The target was an RNA 2',3'-cyclic phosphodiesterase from Intrasporangiaceae. Its binding site combined β-strands with neighbouring loops and offered exposed backbone, several arginines and a small hydrophobic patch.

Target sequence: MRAFVAVLPPDAAVVDLDDFLEPRRDVEGPRWSPPGQWHVTLAFLADVPEYVVEPLVEAVGAAAARHPRSRLALAGGGCFPDVTSARLLWAGVDGGDALTPLAHGVRMACAHAGGAPDGGRFRPHLTLARFPRPVEASRWVRVLDTYRGPSWEAAEVVVVQSHLPRERGHRPRHDVLARLPLGAGGVSPPRPS

Starting nanobody (VHH) sequence: QVQLQESGGGLVQAGGSLRLSCAASEHTSSFFAIGWFRQAPGKEREFVAAIFFNEDLTYYADSVKGRFTISRDNAKRTQYLQMSSLKPEDTAVYYCAASEKQGSLLRDESYGYWGQGTQVTVSS

Predicted starting complex, target first:
């Protein structure tokens, strides 16, 4: 099966960004991701054998429990691979540096369970749109640089199964297989003085 | 230090197929992308294909689009270039390359790590 492990923004963050984007969506070019599918990917697995699924979920859960919760906000934007020939437009993640050790731990857990997670440099982002052909996207990045949404505490990761569409041009269907809590945090309460 | 090693080159008749491999000596967690370039005698090195890791984005030069496919096997730390419908003008030394920086994947200046190259020769 095709799967990924992600942090999902809460409804308040999704609604805020969706309201910001709504007057800008009625343009030719971008193929916008629906807000209901918005996520920050930690690990992607193109093909997970069925017998690996349960061990994978257990391993990811154990990894998640060892990592602290963190405060995130959707803010700014960028594109991949490059602003002059962009194929993908994304919203940035303030506080996303805290996700780097979590993403590494999750990817190692997936590998130990018998998955084959994608390698490569982790860069926290939330995909907003794809371009069918490469475009010069500096105007989009400038627009997104004016955006900063509400913060939230990331308290769990999700394992999602992605069902590829049978017909080209249709969107994948996403099914949440598990919601796996992050640790309670490693910050001790302030001592009374 | 990461080392890249190409393999799978050789002599093939026009219309034939080859699969090139690019193996990394260790985990590539710092890379954004792997690319393939080629250089024919007396010509400049030119872009062939690339894969951007986190979003599964693939790129192909117009001259190979529809005939070449880039893929990967993450468990083996290996990338593949499947070449089909080969033509004499595909004859070149093929290089795999890796990038740690965002930039144009079509330009060789964006890649800081290079393999030694493998010869592909397509006879008429």

Residues are numbered sequentially along each chain, not by an antibody scheme. All structures and effects on binding were computed rather than measured. Each variant was made from, and compared with, the best design so far, termed the parent.

## Variant 1: S30I

Binder S30, in CDR1, only grazed target R121. With isoleucine here the modelled interface improved, and the variant became the parent. I30 made no closer contact, but binder framework residue R72 gained a hydrogen bond to the backbone of target G119, suggesting an indirect benefit through the seating of the nanobody.

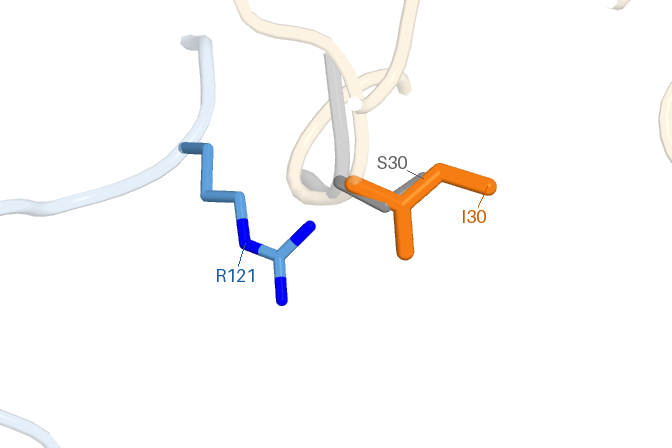
S30I beside target R121, with the old side chain in gray, the new one in orange and the target in blue. Throughout, dashed lines are the polar contacts of just the one model drawn; a bond that most other predictions lack is treated as absent in the text.

## Variant 2: S29Y

S29 in CDR1 formed a backbone-to-backbone hydrogen bond with target R121. Tyrosine left predicted binding about the same, and the parent was retained. The bond persisted, consistent with a contact that did not require the serine side chain.

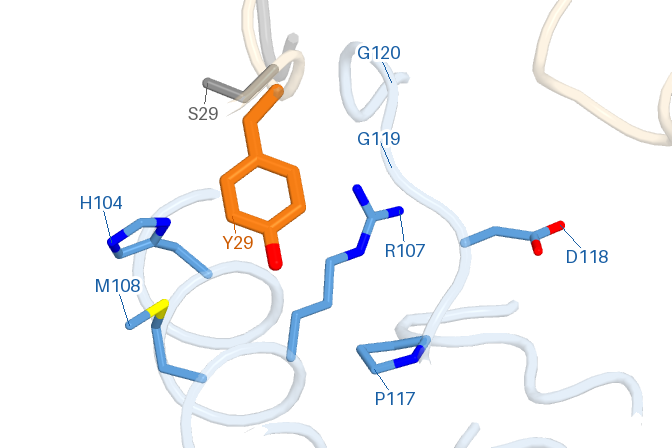
S29Y with target H104, R107, M108 and P117 to G120.

## Variant 3: G103L

G103 in CDR3 lay at the fringe of target P81 and D82. By the model, the leucine variant was about as likely to bind as the parent, and it was not kept. Although binder F32 gained contact with target R123, L103 itself remained peripheral, so its hydrophobic side chain probably found little to bury against.

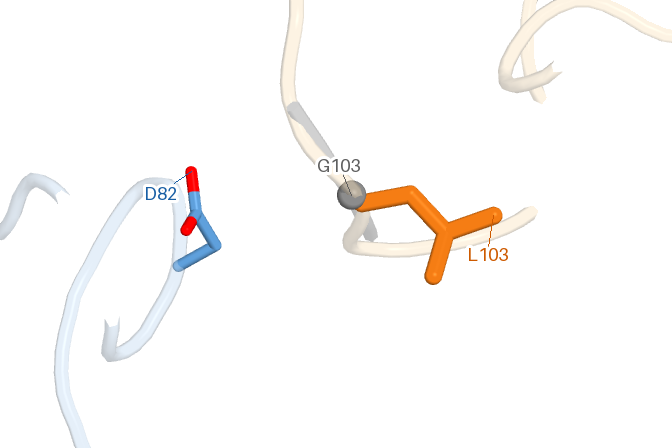
G103L near target D82.

## Variant 4: Y59H

Y59 in CDR2 rested against target P81 and R87. Histidine was expected to leave affinity essentially unchanged and was not adopted. H59 kept R87 and exchanged P81 for target P134, while binder F52 and N54 lost contact with target F80, and binder F53 and N54 gained contacts at target G119 and D118. These gains and losses may have offset each other.

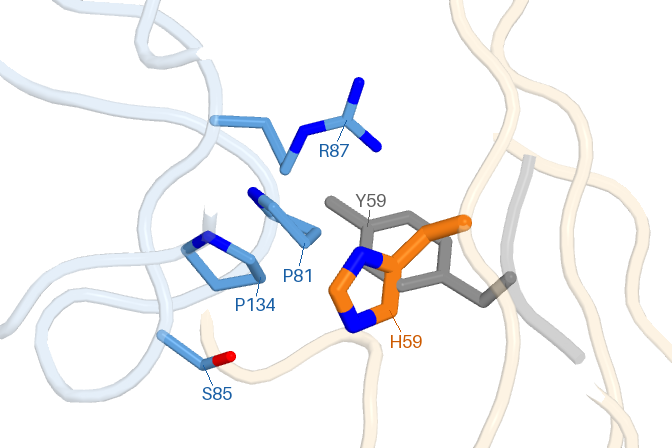
Y59H among target P81, S85, R87 and P134.

## Variant 5: F52M

F52 in CDR2 lay on the hydrophobic patch formed by target F80 and P81. The methionine variant was expected to be a stronger binder and became the parent, now carrying S30I and F52M. M52 touched only F80, but binder F32 shifted from target R121 onto F80, P81 and R123. A close approach between two negative charges, binder D56 and target D118, also disappeared. The slimmer, flexible methionine plausibly made room for F32 on the patch.

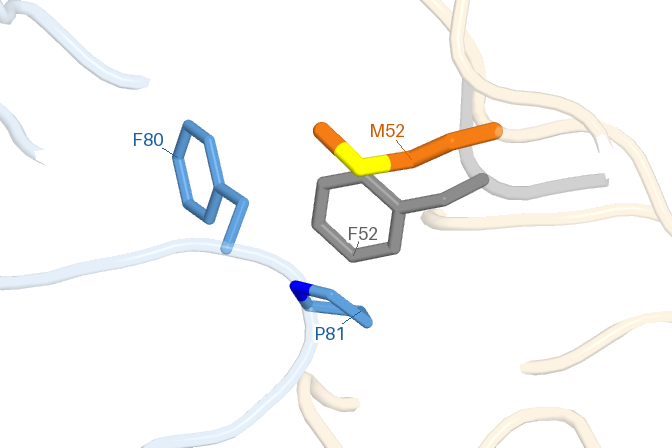
F52M against target F80 and P81.

## Variant 6: L105G

L105 in CDR3 leaned on target P81. Removing its side chain was expected to reduce affinity, so leucine stayed. G105 made no lasting contact, binder F32 slipped from target F80 and P81 back to R121, and binder Q102 lost its hydrogen bond to the P81 backbone. Leucine appeared to hold together a nonpolar cluster around the proline.

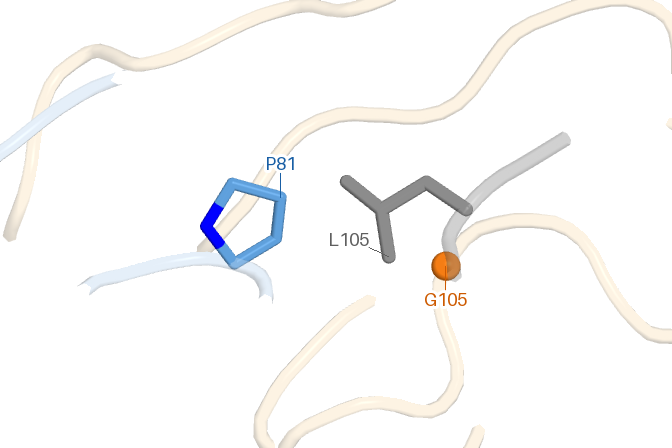
L105G beside target P81.

## Variant 7: F32K

F32 in CDR1 contacted target F80, P81 and R123. With lysine, the design was far less likely to bind, by the model, and was discarded. The variant could not be placed reliably on the target, so its contacts were unknown. Presumably the substitution both removed aromatic packing and brought a positive charge near R123.

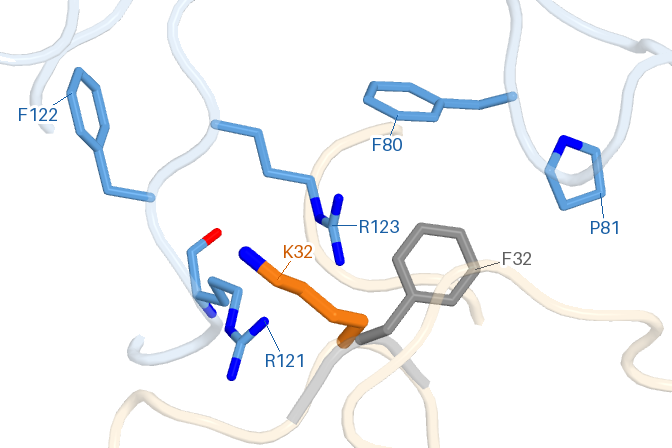
F32K, with the variant superimposed on the parent's pose, near target F80, P81 and R121 to R123.

## Variant 8: F31L

F31 in CDR1 was hydrogen-bonded to target R121, main chain to main chain. Leucine made no appreciable difference to the modelled interface, and the parent stood. L31 kept the bond, suggesting that the aromatic ring was dispensable.

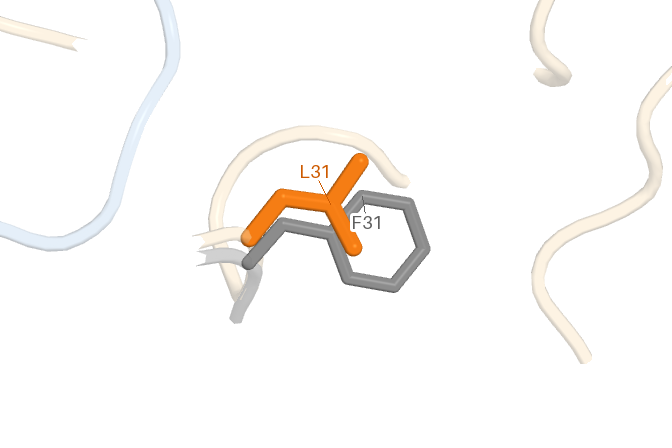
F31L, with no target residue close enough to be drawn.

## Variant 9: G103E

In the current parent, binder G103 formed a backbone-to-backbone hydrogen bond with target P81. The modelled interface deteriorated with glutamate, which was not retained. That bond was lost, as were those from binder Q102 to the backbone of target C79 and P81, and binder F32 lost contact with P81. Repulsion from nearby target D82 may have displaced the loop. Uncharged leucine had been tolerated, although in a parent that lacked the G103 bond.

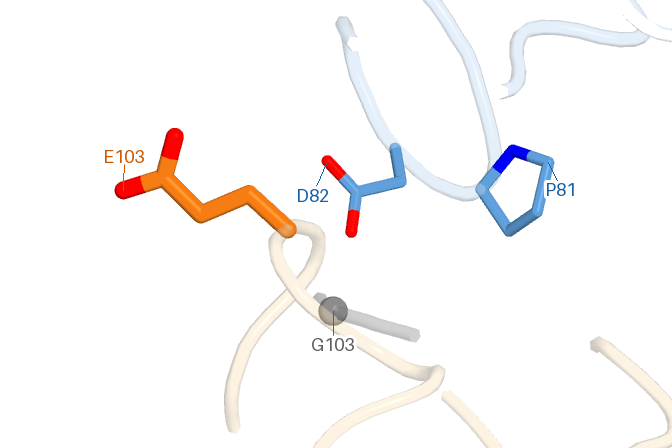
G103E near target P81 and D82.

## Variant 10: G103D

The same glycine, bonded to target P81, was replaced by the shorter acid, aspartate. This variant was expected to be a weaker binder and was set aside. The backbone bond to P81 passed to binder S104, binder Q102 lost its bond to target C79, and binder F32 left the hydrophobic patch. The two acids together suggested that negative charge was poorly suited beside target D82, though lost glycine flexibility may have contributed.

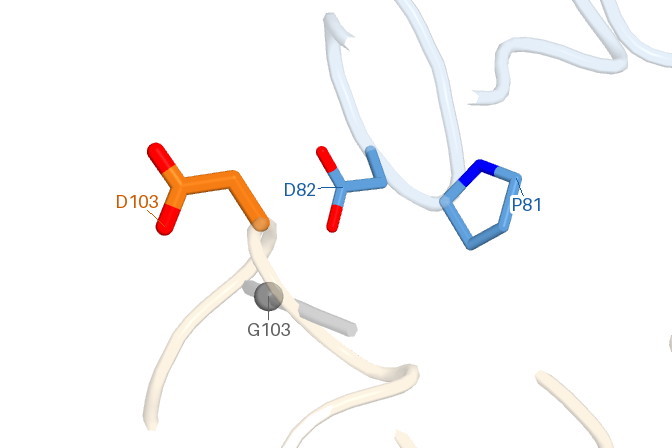
G103D near target P81 and D82.

## Variant 11: Y59W

Binder Y59 still lay against target P81 and R87. Tryptophan was expected to enhance affinity and was carried forward with S30I and F52M. W59 kept both partners, binder E100 gained a backbone hydrogen bond to target R121, and binder Q102 no longer packed against P81. The larger ring probably covered the proline and the flat guanidinium group of the arginine more fully.

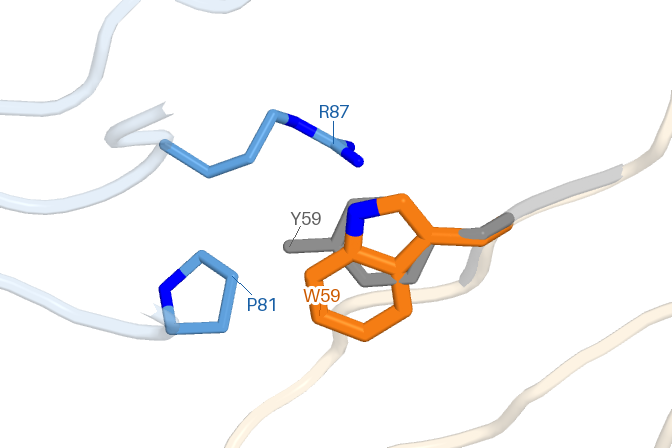
Y59W against target P81 and R87.

## Variant 12: W59I

Binder W59 spanned target P81 and R87. Isoleucine made binding less likely, by the model, so tryptophan remained. I59 reached P81 but not R87. Tyrosine, histidine and tryptophan had all maintained the arginine contact, suggesting that a flat ring suited it better than a short, branched chain.

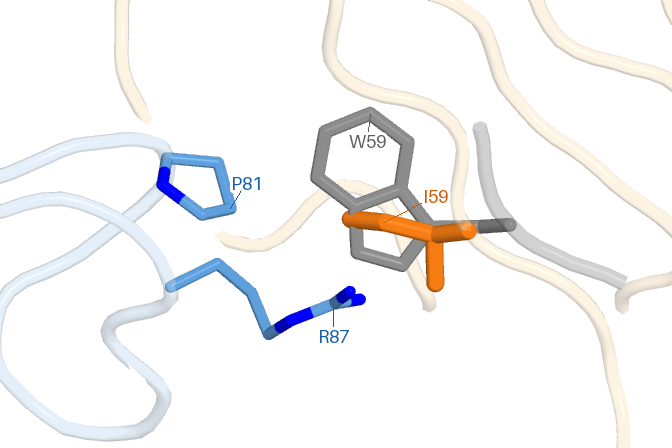
W59I with target P81 and R87.

## Variant 13: F31E

Binder F31 engaged target R121 through its backbone. Glutamate was expected to reduce affinity and was not kept. E31 preserved that bond, but binder S29 lost its backbone bonds to target G119 and R121, and a hydrogen bond from binder N54 moved from target G120 to G119. No salt bridge to R121 appeared. Given the tolerance of leucine, a hydrophobic residue here may have helped shape CDR1.

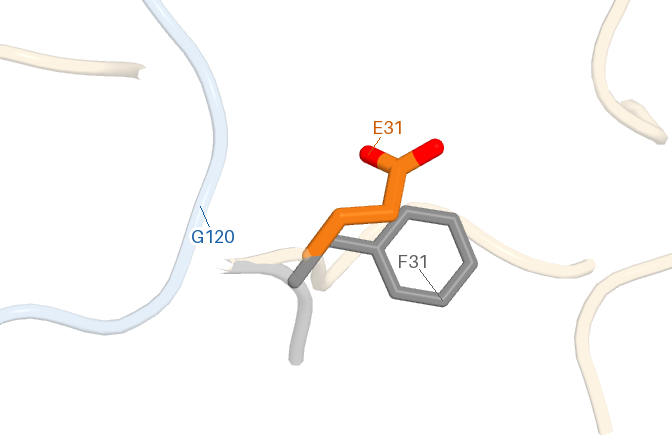
F31E near target G120.

## Variant 14: N54Y

N54 in CDR2 nestled against target D118 and G120, with a backbone hydrogen bond to D118 and further bonds to the main chain of G120 and R121. On substitution with tyrosine the modelled interface deteriorated, and the parent was retained. Y54 kept the R121 bond and reached target F80 and R123 but abandoned D118 and G120, while binder E100 lost its bond to R121. New aromatic packing apparently could not replace the close polar fit of asparagine.

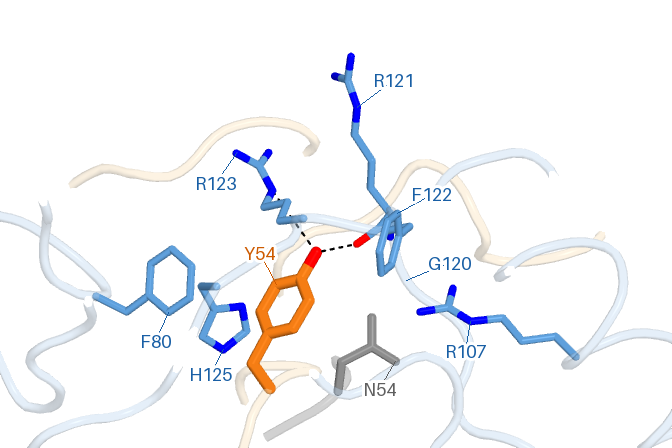
N54Y among target F80, R107, G120 to R123 and H125.

## Variant 15: S29V

Binder S29 now paired its backbone with that of target G119 and R121. A weaker binder was expected with valine, and serine was kept. V29 had no persistent target contact, although binder I30 settled against target G120 and R121. Since the larger tyrosine had been tolerated in an earlier parent, β-branching rather than size may have disturbed the backbone pairing.

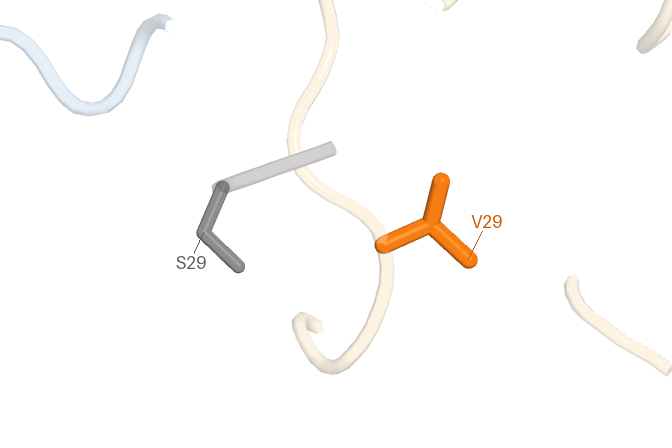
S29V, with the parent superimposed on the variant's pose and no target residue close enough to be drawn.

## Final design and target preferences

The best design combined S30I, F52M and Y59W. It had a confidently predicted interface and was far more likely to bind, by the model, than the starting nanobody.

Final sequence: QVQLQESGGGLVQAGGSLRLSCAASEHTSIFFAIGWFRQAPGKEREFVAAIMFNEDLTWYADSVKGRFTISRDNAKRTQYLQMSSLKPEDTAVYYCAASEKQGSLLRDESYGYWGQGTQVTVSS

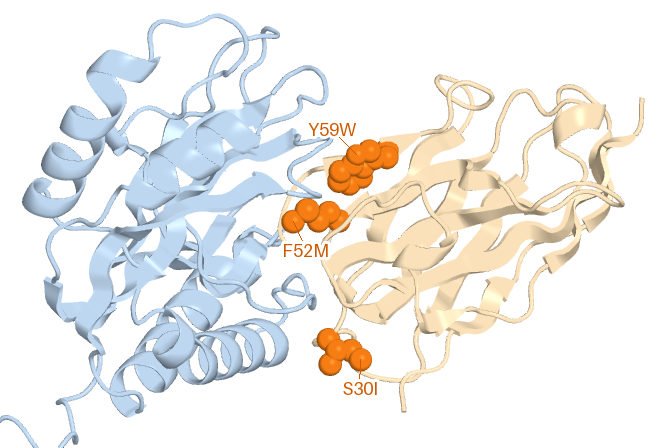
The final complex, with the target in pale blue, the binder in pale orange and the side chains introduced by S30I, F52M and Y59W as orange spheres.

The predictions favored a nonpolar cluster over target F80 and P81, comprising aromatic F32, flexible M52 and aliphatic L105 of the binder. They also favored a flat ring at binder position 59, preferably tryptophan, spanning target P81 and R87. Binder Q102 and G103 secured this region through hydrogen bonds to the target backbone.

Along target D118 to R121, the predictions favored backbone pairing by binder S29 and F31, hydrophobic side chains at positions 30 and 31, and the compact, polar N54. Salt bridges from binder E55, D56 and R72 to target R2, D118 and R130 (E55–R130, D56–R2 and R72–D118) added to the modelled interface, though these positions were not varied. The changes to avoid, by the model, were acids at binder positions 31 and 103, β-branched residues at 29 and 59, a bulky ring at 54, loss of the side chain at 105 and, above all, lysine in place of F32.